# Replacements at the interface of a minibinder against an AraC family protein

## The sequences and the site

Target, a transcriptional regulator of the AraC family from *Plesiocystis pacifica*, possibly one domain of it: MRVVQRPVRAELAPFVRSIWLFEAELAHGREHILPAGASQLLVNLVDDELRAWRGDDLSRLGAVEGAALTGVTDEPFAIDTAQQRRIAGVAFRPGGARMFFALPMSEIRDRDLSLSALWGPAGTRLRLRMLEASDDSTRLALLEEALLAHLRPDRDRAMELAVAALERGQNVGSLARVLDSKDVPR

Starting design, a minibinder of 70 residues: YFGAIRVAVEGDRPLPRTAPVLDAIRRVARSPEPGTSEVVTDGDRRFLVRDPHSVAGQYFVDMRELTPDE

Backbone model:
């Protein structure tokens, strides 16, 4: 079992908790996942899909492309450990994923969406570049590069203040008031 | 799966999703002691949750259903 983590750049740190890679040959073939309750970007480095089984009897197979954003969920699901033995990922801070995707995060609650649906061809190209890279440090650098490329540089001042407040642990109600003041001077 | 709990379940039956079982999994997974174990009851079924470990923010435990005569 091996984990690699990349230090998160200052530009991303308000929104991104961790950039990581996990690799393991596990003795058990099946795992049940109790989710963390936050969105993550996942890239499968060994299979071209991310598969999960859901429902009361875990009989409902769902599959997305091998690079995907997970929505917030509290429903346990199952995975095949061999199919997911090498995964790179981005763990977002609460509310942080919205800075990188145009789709409202409420639209992906309890869902996974392929990165190609969210970023178009750039999403497909990211996984292909990560597969072609010669080492894991480069793979995680490519993942960070993609995040930087999709971070909106034209966000208004109210959004910048809201993100800074979220990083300092202010509650959701406080954040809502800052976002509602869209006429804040620049 | 940063921050998630990954449960190795022995056997074919689905993980019970009741509060007693999920809470026991969370308690064991977050324990700093490697030999931590807990028996939890859900109706007439009993489960052993054991052997927590963590790797860079991912949490792992083993779980199996106990037979009536264990």

AraC family proteins typically control transcription by binding DNA. The site considered here lay mostly on the target's strands, with loops around them. It offered nonpolar side chains (I33, L34, L42, F77 and I79), an aromatic pair (F22 and W20) and charged residues (R17, R30, E31, D56 and E75). The binder's N-terminal loop, first strand and first helix covered much of it, while its later strands reached M1, V3 and F22 of the target.

Structures and binding effects alike were computed, the effects by scoring interfaces that a model had generated; nothing was measured. Each trial made two replacements in the baseline, the best design so far, and the baseline changed only when a trial was predicted to improve on it.

## The first strand and the first helix

Trial 1 combined V7H, in the binder's first strand, with L22T, in its first helix. The pair was predicted to be strongly deleterious, and the baseline stood. V7 had paired with the target's H32 backbone to backbone and touched its side chain, while L22 had rested on L34 and P76. The model found no reliable placement for the variant, so its new contacts cannot be read. Threonine is smaller and more polar than leucine, which may have weakened the nonpolar contact, but the two effects were not separated.

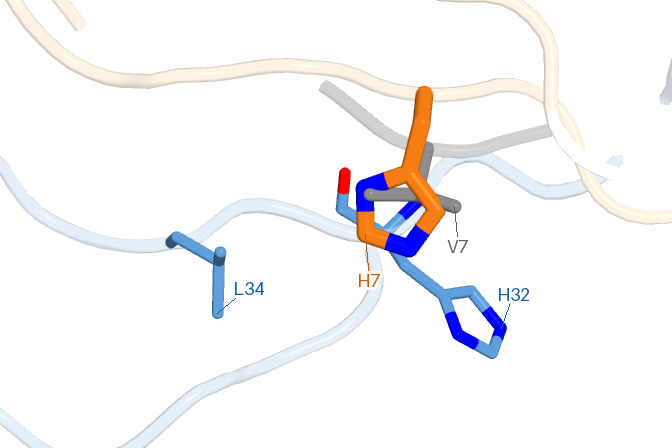
Close-up of V7H, with the old side chain in gray, the new one in orange and the target's H32 and L34 in blue. Throughout, dashed lines are the polar contacts of just the one model drawn; the text follows the consensus of the predictions, so the two can differ.

Trial 2 placed two larger side chains on the first strand, R6W and A8I. Predicted binding was far weaker, and the baseline was kept. R6 had formed a salt bridge with the target's E31 and lain against F22, E31 and I33. W6 kept F22 and I33 and added I79, but lost E31; I8 exchanged H28 for E31. Elsewhere, binder residues Y1 and V55 lost contact with Q84 and M1. An uncharged tryptophan cannot replace the salt bridge, a likely part of the loss.

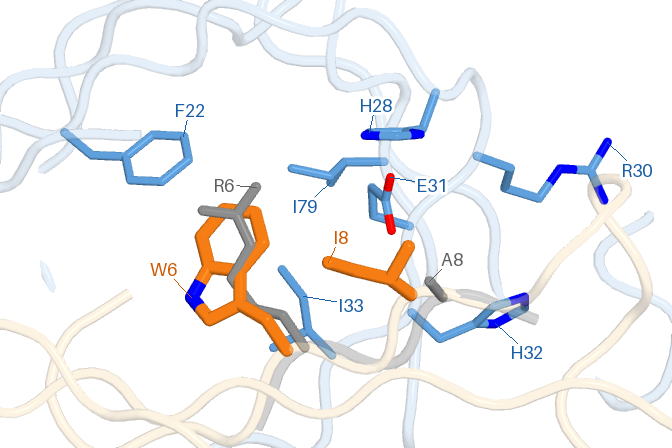
Close-up of R6W and A8I beside the target's F22, H28, R30, E31, H32, I33 and I79.

## The N-terminal loop and its neighbors

Trial 3 joined A4E, in the N-terminal loop, to H53T, in the fourth strand. It was predicted to be beneficial, and the variant became the baseline. A4 had only skirted I33, L34, P35 and A36 of the target, whereas E4 made firm contact with I33, P35 and A36. H53 had been loosely near M1, and T53 had no lasting contact. D12 of the binder gained a hydrogen bond to the backbone of R30, while V7 and V9 lost their side-chain contacts with H32. Glutamate's greater length may explain its extra contact, but not necessarily the whole improvement.

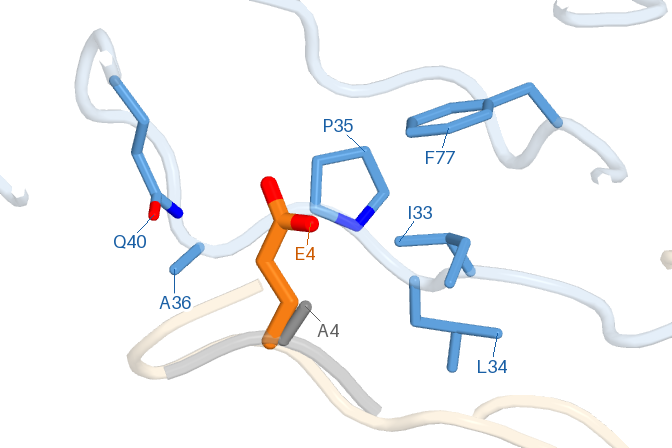
Close-up of A4E beside the target's I33, L34, P35, A36, Q40 and F77.

Trial 4 tested V7K, in the first strand, with R13K, in the loop that follows. The combination was predicted to be severely damaging, so the baseline was unchanged. V7 still held its backbone pairing with H32, and R13 was only loosely near that residue. No dependable placement emerged for either lysine. Since R13K preserved a positive charge while V7K introduced one, V7K was the sharper chemical change, though the trial does not isolate it.

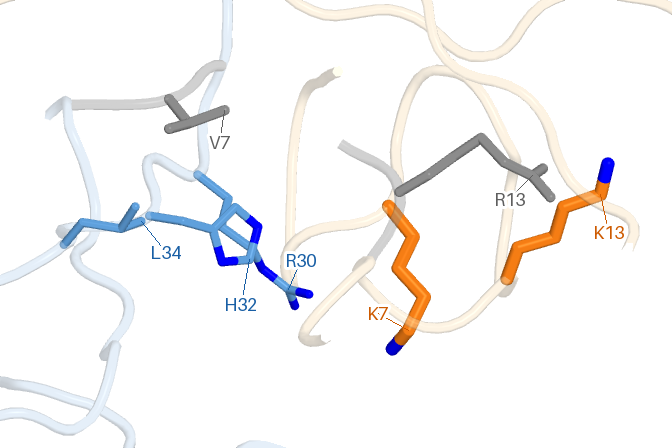
Close-up of V7K and R13K, laid onto the earlier design's pose, beside the target's R30, H32 and L34.

Trial 5 enlarged two alanines, through A8V in the first strand and A56I in a later loop. It was predicted to be neutral, and the baseline was retained. V8 still touched the target's H28, but I56 sat only loosely by V3 and Q5, which A56 had contacted firmly. F2 exchanged its side-chain contact with R17 for one with Q5 and a backbone hydrogen bond to R17. E4 gained a hydrogen bond to Q40 but lost P35, and Y1 lost its hydrogen bond to Q84. These gains and losses may roughly have cancelled.

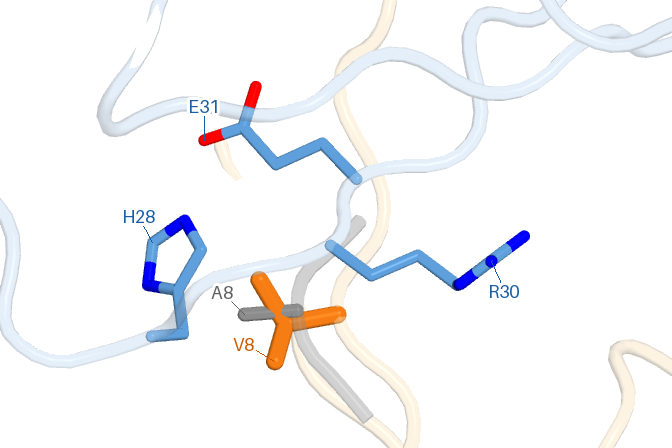
Close-up of A8V beside the target's H28, R30 and E31.

Trial 6 made adjacent replacements in the N-terminal loop, E4A and I5P. The variant scored above the baseline and took its place. A4 returned to loose proximity with I33, L34 and A36 of the target. P5 kept the backbone pairing with L34 and also rested against its side chain. D12 now formed a salt bridge with R30 instead of a hydrogen bond to its backbone, R26 reached L34, and Q58 reached W20. Proline's nonpolar ring plausibly suited L34, but the benefit belongs to the pair. Because E4A restored the original alanine, the new baseline differed from the starting design only at P5 and T53.

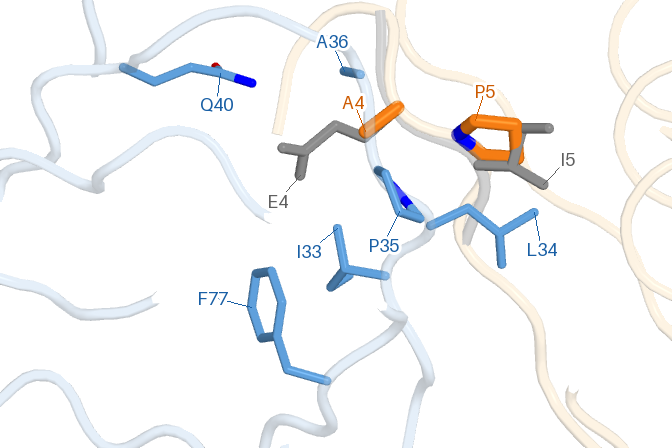
Close-up of E4A and I5P beside the target's I33, L34, P35, A36, Q40 and F77.

## The N-terminal tyrosine and the charged contacts

Trial 7 paired Y1F, at the start of the chain, with R6M, in the first strand. It was predicted to bind more weakly and was not carried forward. Y1 had touched I33, L42, F77, I79 and Q84 of the target, with a hydrogen bond to Q84. F1 kept the first three but lost I79 and Q84. M6 stayed against E31 and I33 without F22 or the salt bridge. Neither new side chain could supply the polar link it replaced, which probably contributed.

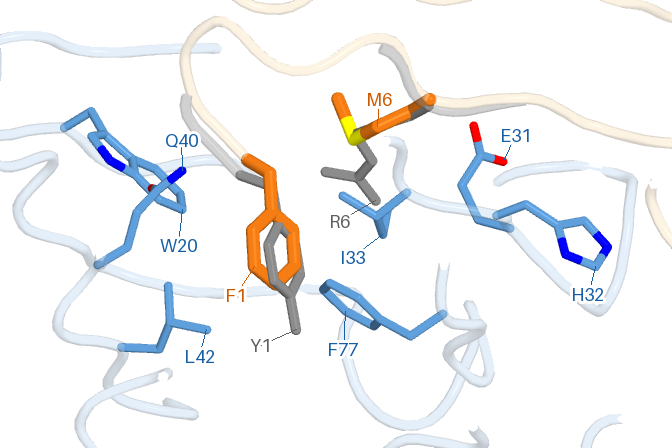
Close-up of Y1F and R6M beside the target's W20, E31, H32, I33, Q40, L42 and F77.

Trial 8 combined P5V with R6Y, at the junction of the N-terminal loop and first strand. The pair was predicted to be deleterious, leaving the baseline in place. V5 retained the backbone pairing with the target's L34 but lost the side-chain contact. Y6 touched E31 and I33, but not F22. V9 gained H32, while Y1, Q58 and F60 lost I79, W20 and E31 respectively. Tyrosine is polar but uncharged, so it could not restore arginine's salt bridge with E31, a probable cost.

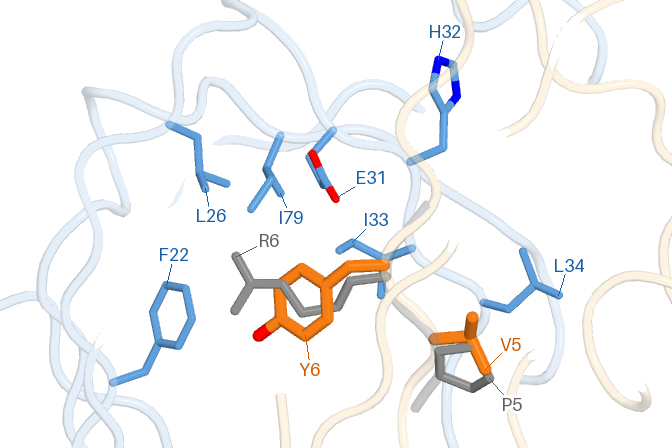
Close-up of P5V and R6Y beside the target's F22, L26, E31, H32, I33, L34 and I79.

Trial 9 put glutamine at two positions in the loop before the first helix, L15Q and R17Q. Predicted binding was much weaker, and the baseline remained. L15 had rested on H32 and P76 of the target. R17 had formed a salt bridge with E75, made hydrogen bonds to the backbones of G55 and P76, and lain against D56 and P76. The variant had no trustworthy placement. Neutral glutamine cannot form arginine's salt bridge, a likely handicap, though L15Q may have contributed too.

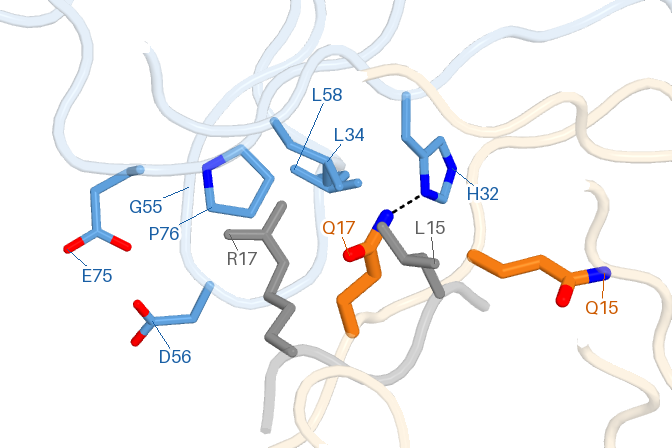
Close-up of L15Q and R17Q beside the target's H32, L34, G55, D56, L58, E75 and P76.

Trial 10 brought together Y1K, at the N-terminus, and V7I, in the first strand. It scored far below the baseline, which was kept. K1 lost every lasting contact that Y1 had made. I7 paired with the target's L34 instead of H32, the binder shifted, and F2 lost R17, S18 and W20. Lysine lacks the aromatic ring that had met I33, L42, F77 and I79, a plausible reason for part of the loss. The shift prevents any division of blame.

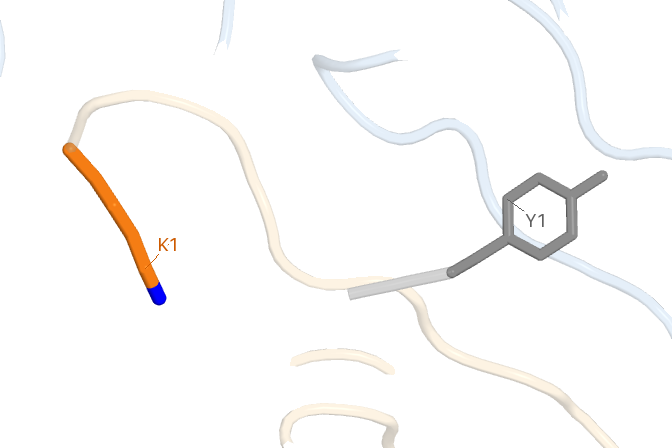
Close-up of Y1K, with the old binder laid onto the new pose and no target residue close enough to be drawn.

Trial 11 tested Y1H with V55T, in the fourth strand. The combination was predicted to be highly damaging and was set aside. H1 preserved contact with I33, L42 and F77 of the target and the hydrogen bond to Q84, but no longer touched I79. T55 kept M1 and lost V3. D12 lost its salt bridge with R30, A56 lost V3, and F2 exchanged R17 for Q5. Threonine's greater polarity may have suited V3 less well than valine, but the losses were too scattered for a single explanation.

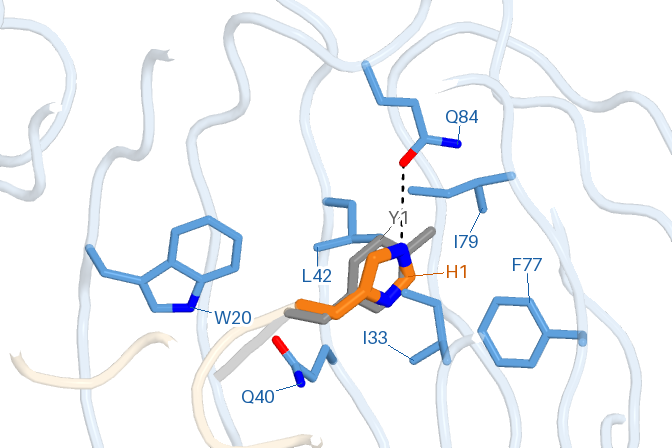
Close-up of Y1H beside the target's W20, I33, Q40, L42, F77, I79 and Q84.

## The outer strands and the first strand's edge

Trial 12 joined D12S, in the loop after the first strand, to F60I, in the fifth strand. Predicted binding was weaker, and the baseline was retained. D12's contact and salt bridge with the target's R30 disappeared. F60 had touched M1, F22 and E31; I60 touched M1 and L26. New contacts from V9 to H32 and from P14 to D57 and L58 were accompanied by the loss of L22 to P76 and Q58 to W20. Serine has no charge to pair with R30, which probably mattered.

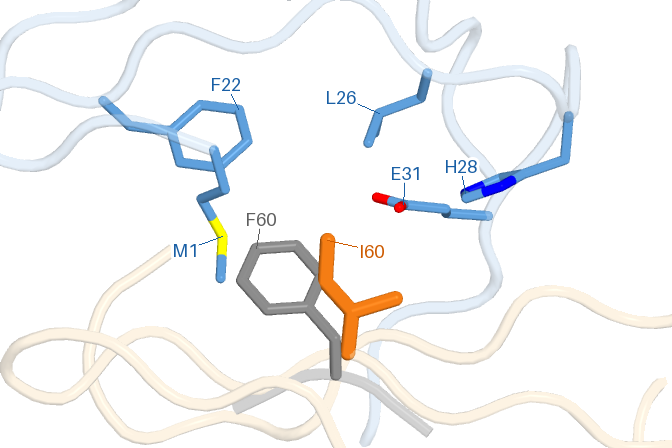
Close-up of F60I beside the target's M1, F22, L26, H28 and E31.

Trial 13 combined R6N, in the first strand, with R26V, in the first helix. It was predicted to be strongly deleterious, and the baseline did not change. N6 still lay against E31 and I33 of the target but lost F22 and the salt bridge. V26 was only loosely near L34, which R26 had contacted firmly. A8 also lost H28, and D12 lost R30 entirely. Asparagine is shorter than arginine and uncharged, a likely contributor.

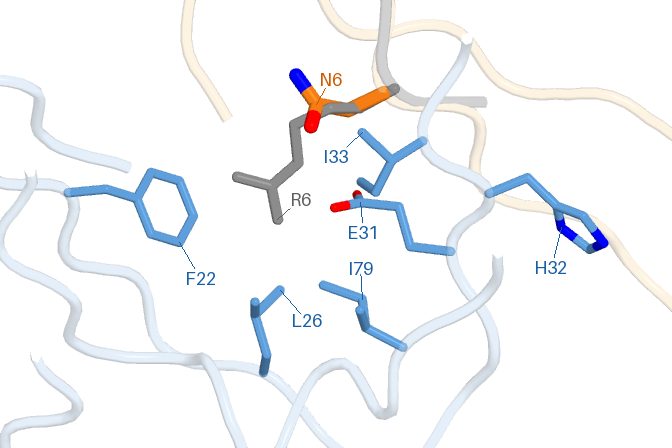
Close-up of R6N beside the target's F22, L26, E31, H32, I33 and I79.

Trial 14 paired A8S, in the first strand, with P52V, in a loop away from the interface. The replacements were predicted to be tolerated, with no real change, and were not carried forward. S8 kept A8's contact with the target's H28, and neither P52 nor V52 had a lasting contact. T53 gained M1 as Q58 lost W20. Serine is only slightly larger than alanine, consistent with the small effect.

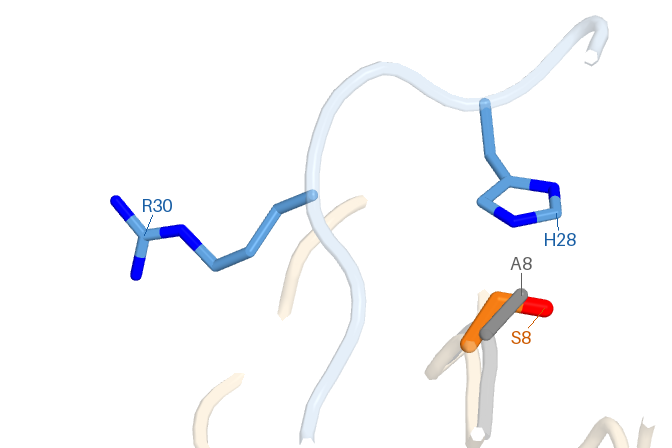
Close-up of A8S beside the target's H28 and R30.

## The N-terminal segment, the helix and the strand again

Trial 15 tested F2L, in the N-terminal loop, with V55R, in the fourth strand. It was predicted to be severely deleterious, so the baseline stood. F2 had touched R17, S18, W20 and A91 of the target, and its backbone had bonded to Q40. V55 had rested on M1 and V3. The variant's placement was too uncertain to interpret. Replacing valine with charged arginine beside nonpolar residues was probably unfavorable, but F2L cannot be excluded as a cause.

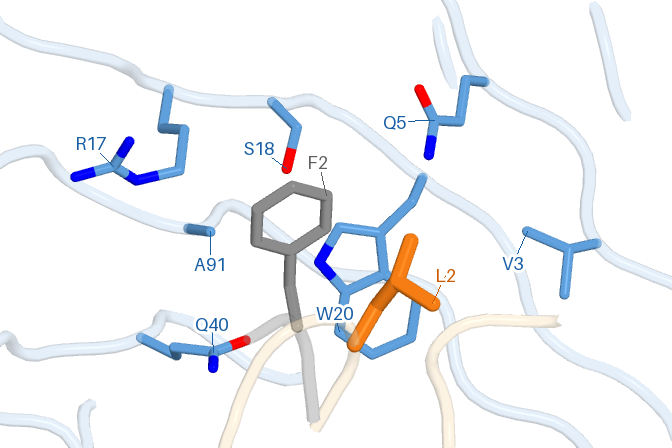
Close-up of F2L beside the target's V3, Q5, R17, S18, W20, Q40 and A91.

Trial 16 combined G3K, in the N-terminal loop, with R26Q, in the first helix. It was predicted to be neutral, and the baseline was kept. G3 had been loosely near the target's A36; K3 instead came close to R17, which carries the same charge. Q26 retained contact with L34 and added a hydrogen bond to the backbone of P35, while F60 lost E31. The new bond may have offset the repulsion.

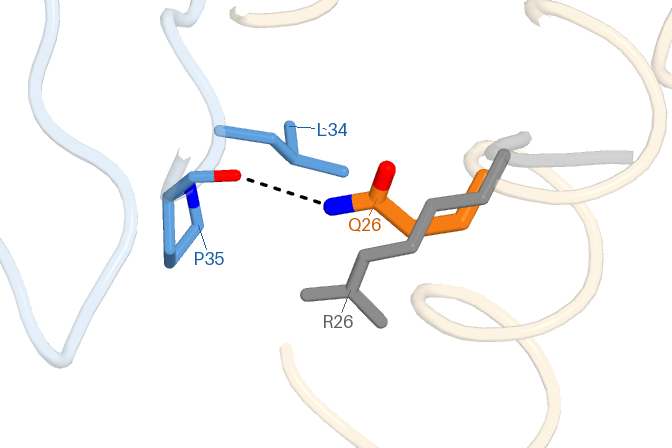
Close-up of R26Q beside the target's L34 and P35.

Trial 17 placed G3W and P5H in the N-terminal loop. The pair scored far below the baseline and was not adopted. W3 contacted the target's R17, while F2 lost R17 and gained Q5. H5 kept both the backbone pairing and the side-chain contact with L34. V9 gained H32, but D12 lost its contact and salt bridge with R30. Tryptophan's bulk may have disturbed F2, although the contacts do not fully explain so large a drop.

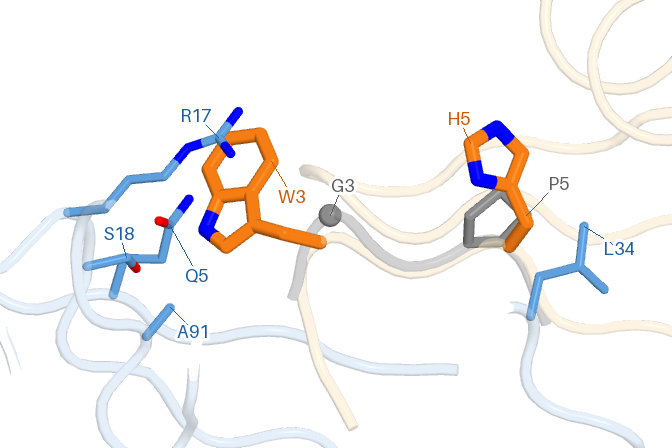
Close-up of G3W and P5H beside the target's Q5, R17, S18, L34 and A91.

Trial 18 returned to the first strand with R6F and A8D. Predicted binding was far weaker, and the baseline remained. F6 touched E31 and I33 of the target but lost F22 and the salt bridge. D8 kept contact with H28 and added a hydrogen bond to it. V9 gained H32, D12 lost R30, and Q58 lost W20. Phenylalanine has no charge for E31, and the new bond to H28 evidently did not compensate in the prediction.

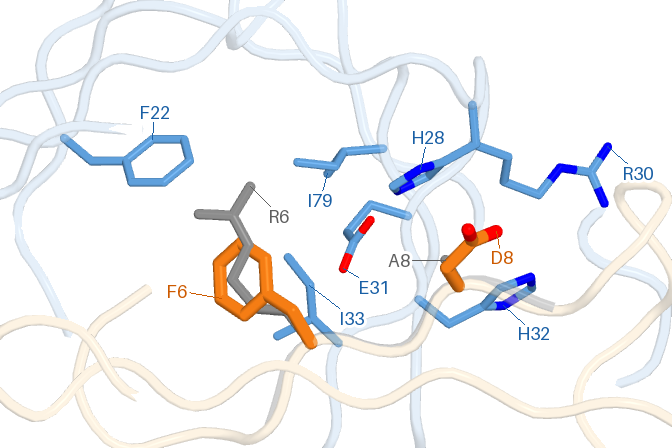
Close-up of R6F and A8D beside the target's F22, H28, R30, E31, H32, I33 and I79.

## The best design

The best design was the variant from trial 6, which differed from the starting design by I5P and H53T. It was predicted to bind far more tightly than the start, with a confidently modelled interface. Whether it binds in reality is unknown.

Final design: YFGAPRVAVEGDRPLPRTAPVLDAIRRVARSPEPGTSEVVTDGDRRFLVRDPTSVAGQYFVDMRELTPDE

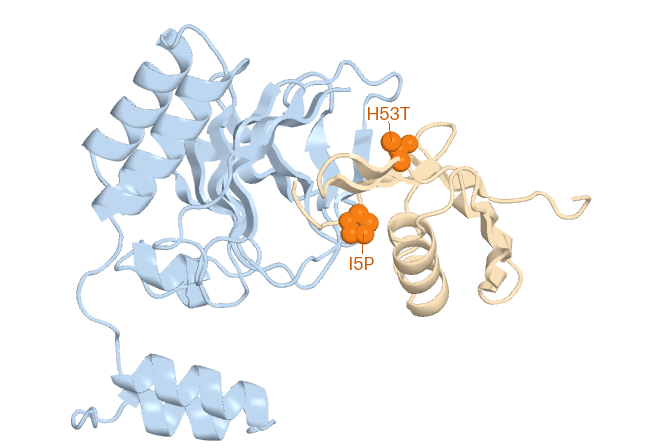
The whole final complex, with the target in pale blue, the binder in pale orange and the side chains that differ from the start as orange spheres.

## What this target wants from a binder

The predictions favor an arginine at binder position 6, where it can pair with the target's E31 while touching F22 and I33. Tryptophan, methionine, tyrosine, asparagine and phenylalanine all accompanied weaker predicted binding there, though always beside a second replacement. R17, facing E75, and D12, facing R30, also appear worth keeping for their charge, with similar doubt.

At position 1, the predictions favor tyrosine, which combines an aromatic ring for I33, L42, F77 and I79 with a hydrogen bond to Q84. Phenylalanine, histidine and lysine all came with losses. F2 seems best left aromatic, and position 3 small, since tryptophan there accompanied a large loss, although lysine was tolerated. Proline is favored at position 5, against L34; valine and histidine both appeared in weaker pairs.

V7 is best left alone: histidine, lysine and isoleucine all accompanied large losses beside H32. Nonpolar side chains also look suitable at L15 and L22, near P76, and at V55, near M1 and V3. Position 8 is more forgiving, as valine and serine were tolerated, while isoleucine and aspartate appeared only beside changes to R6. At position 26, glutamine was tolerated, whereas valine accompanied a loss.

What to avoid, on these predictions, is giving up a charge that faces an opposite one, or putting a charge against the nonpolar patches. Because every trial changed two residues, these remain preferences to test singly, not settled rules.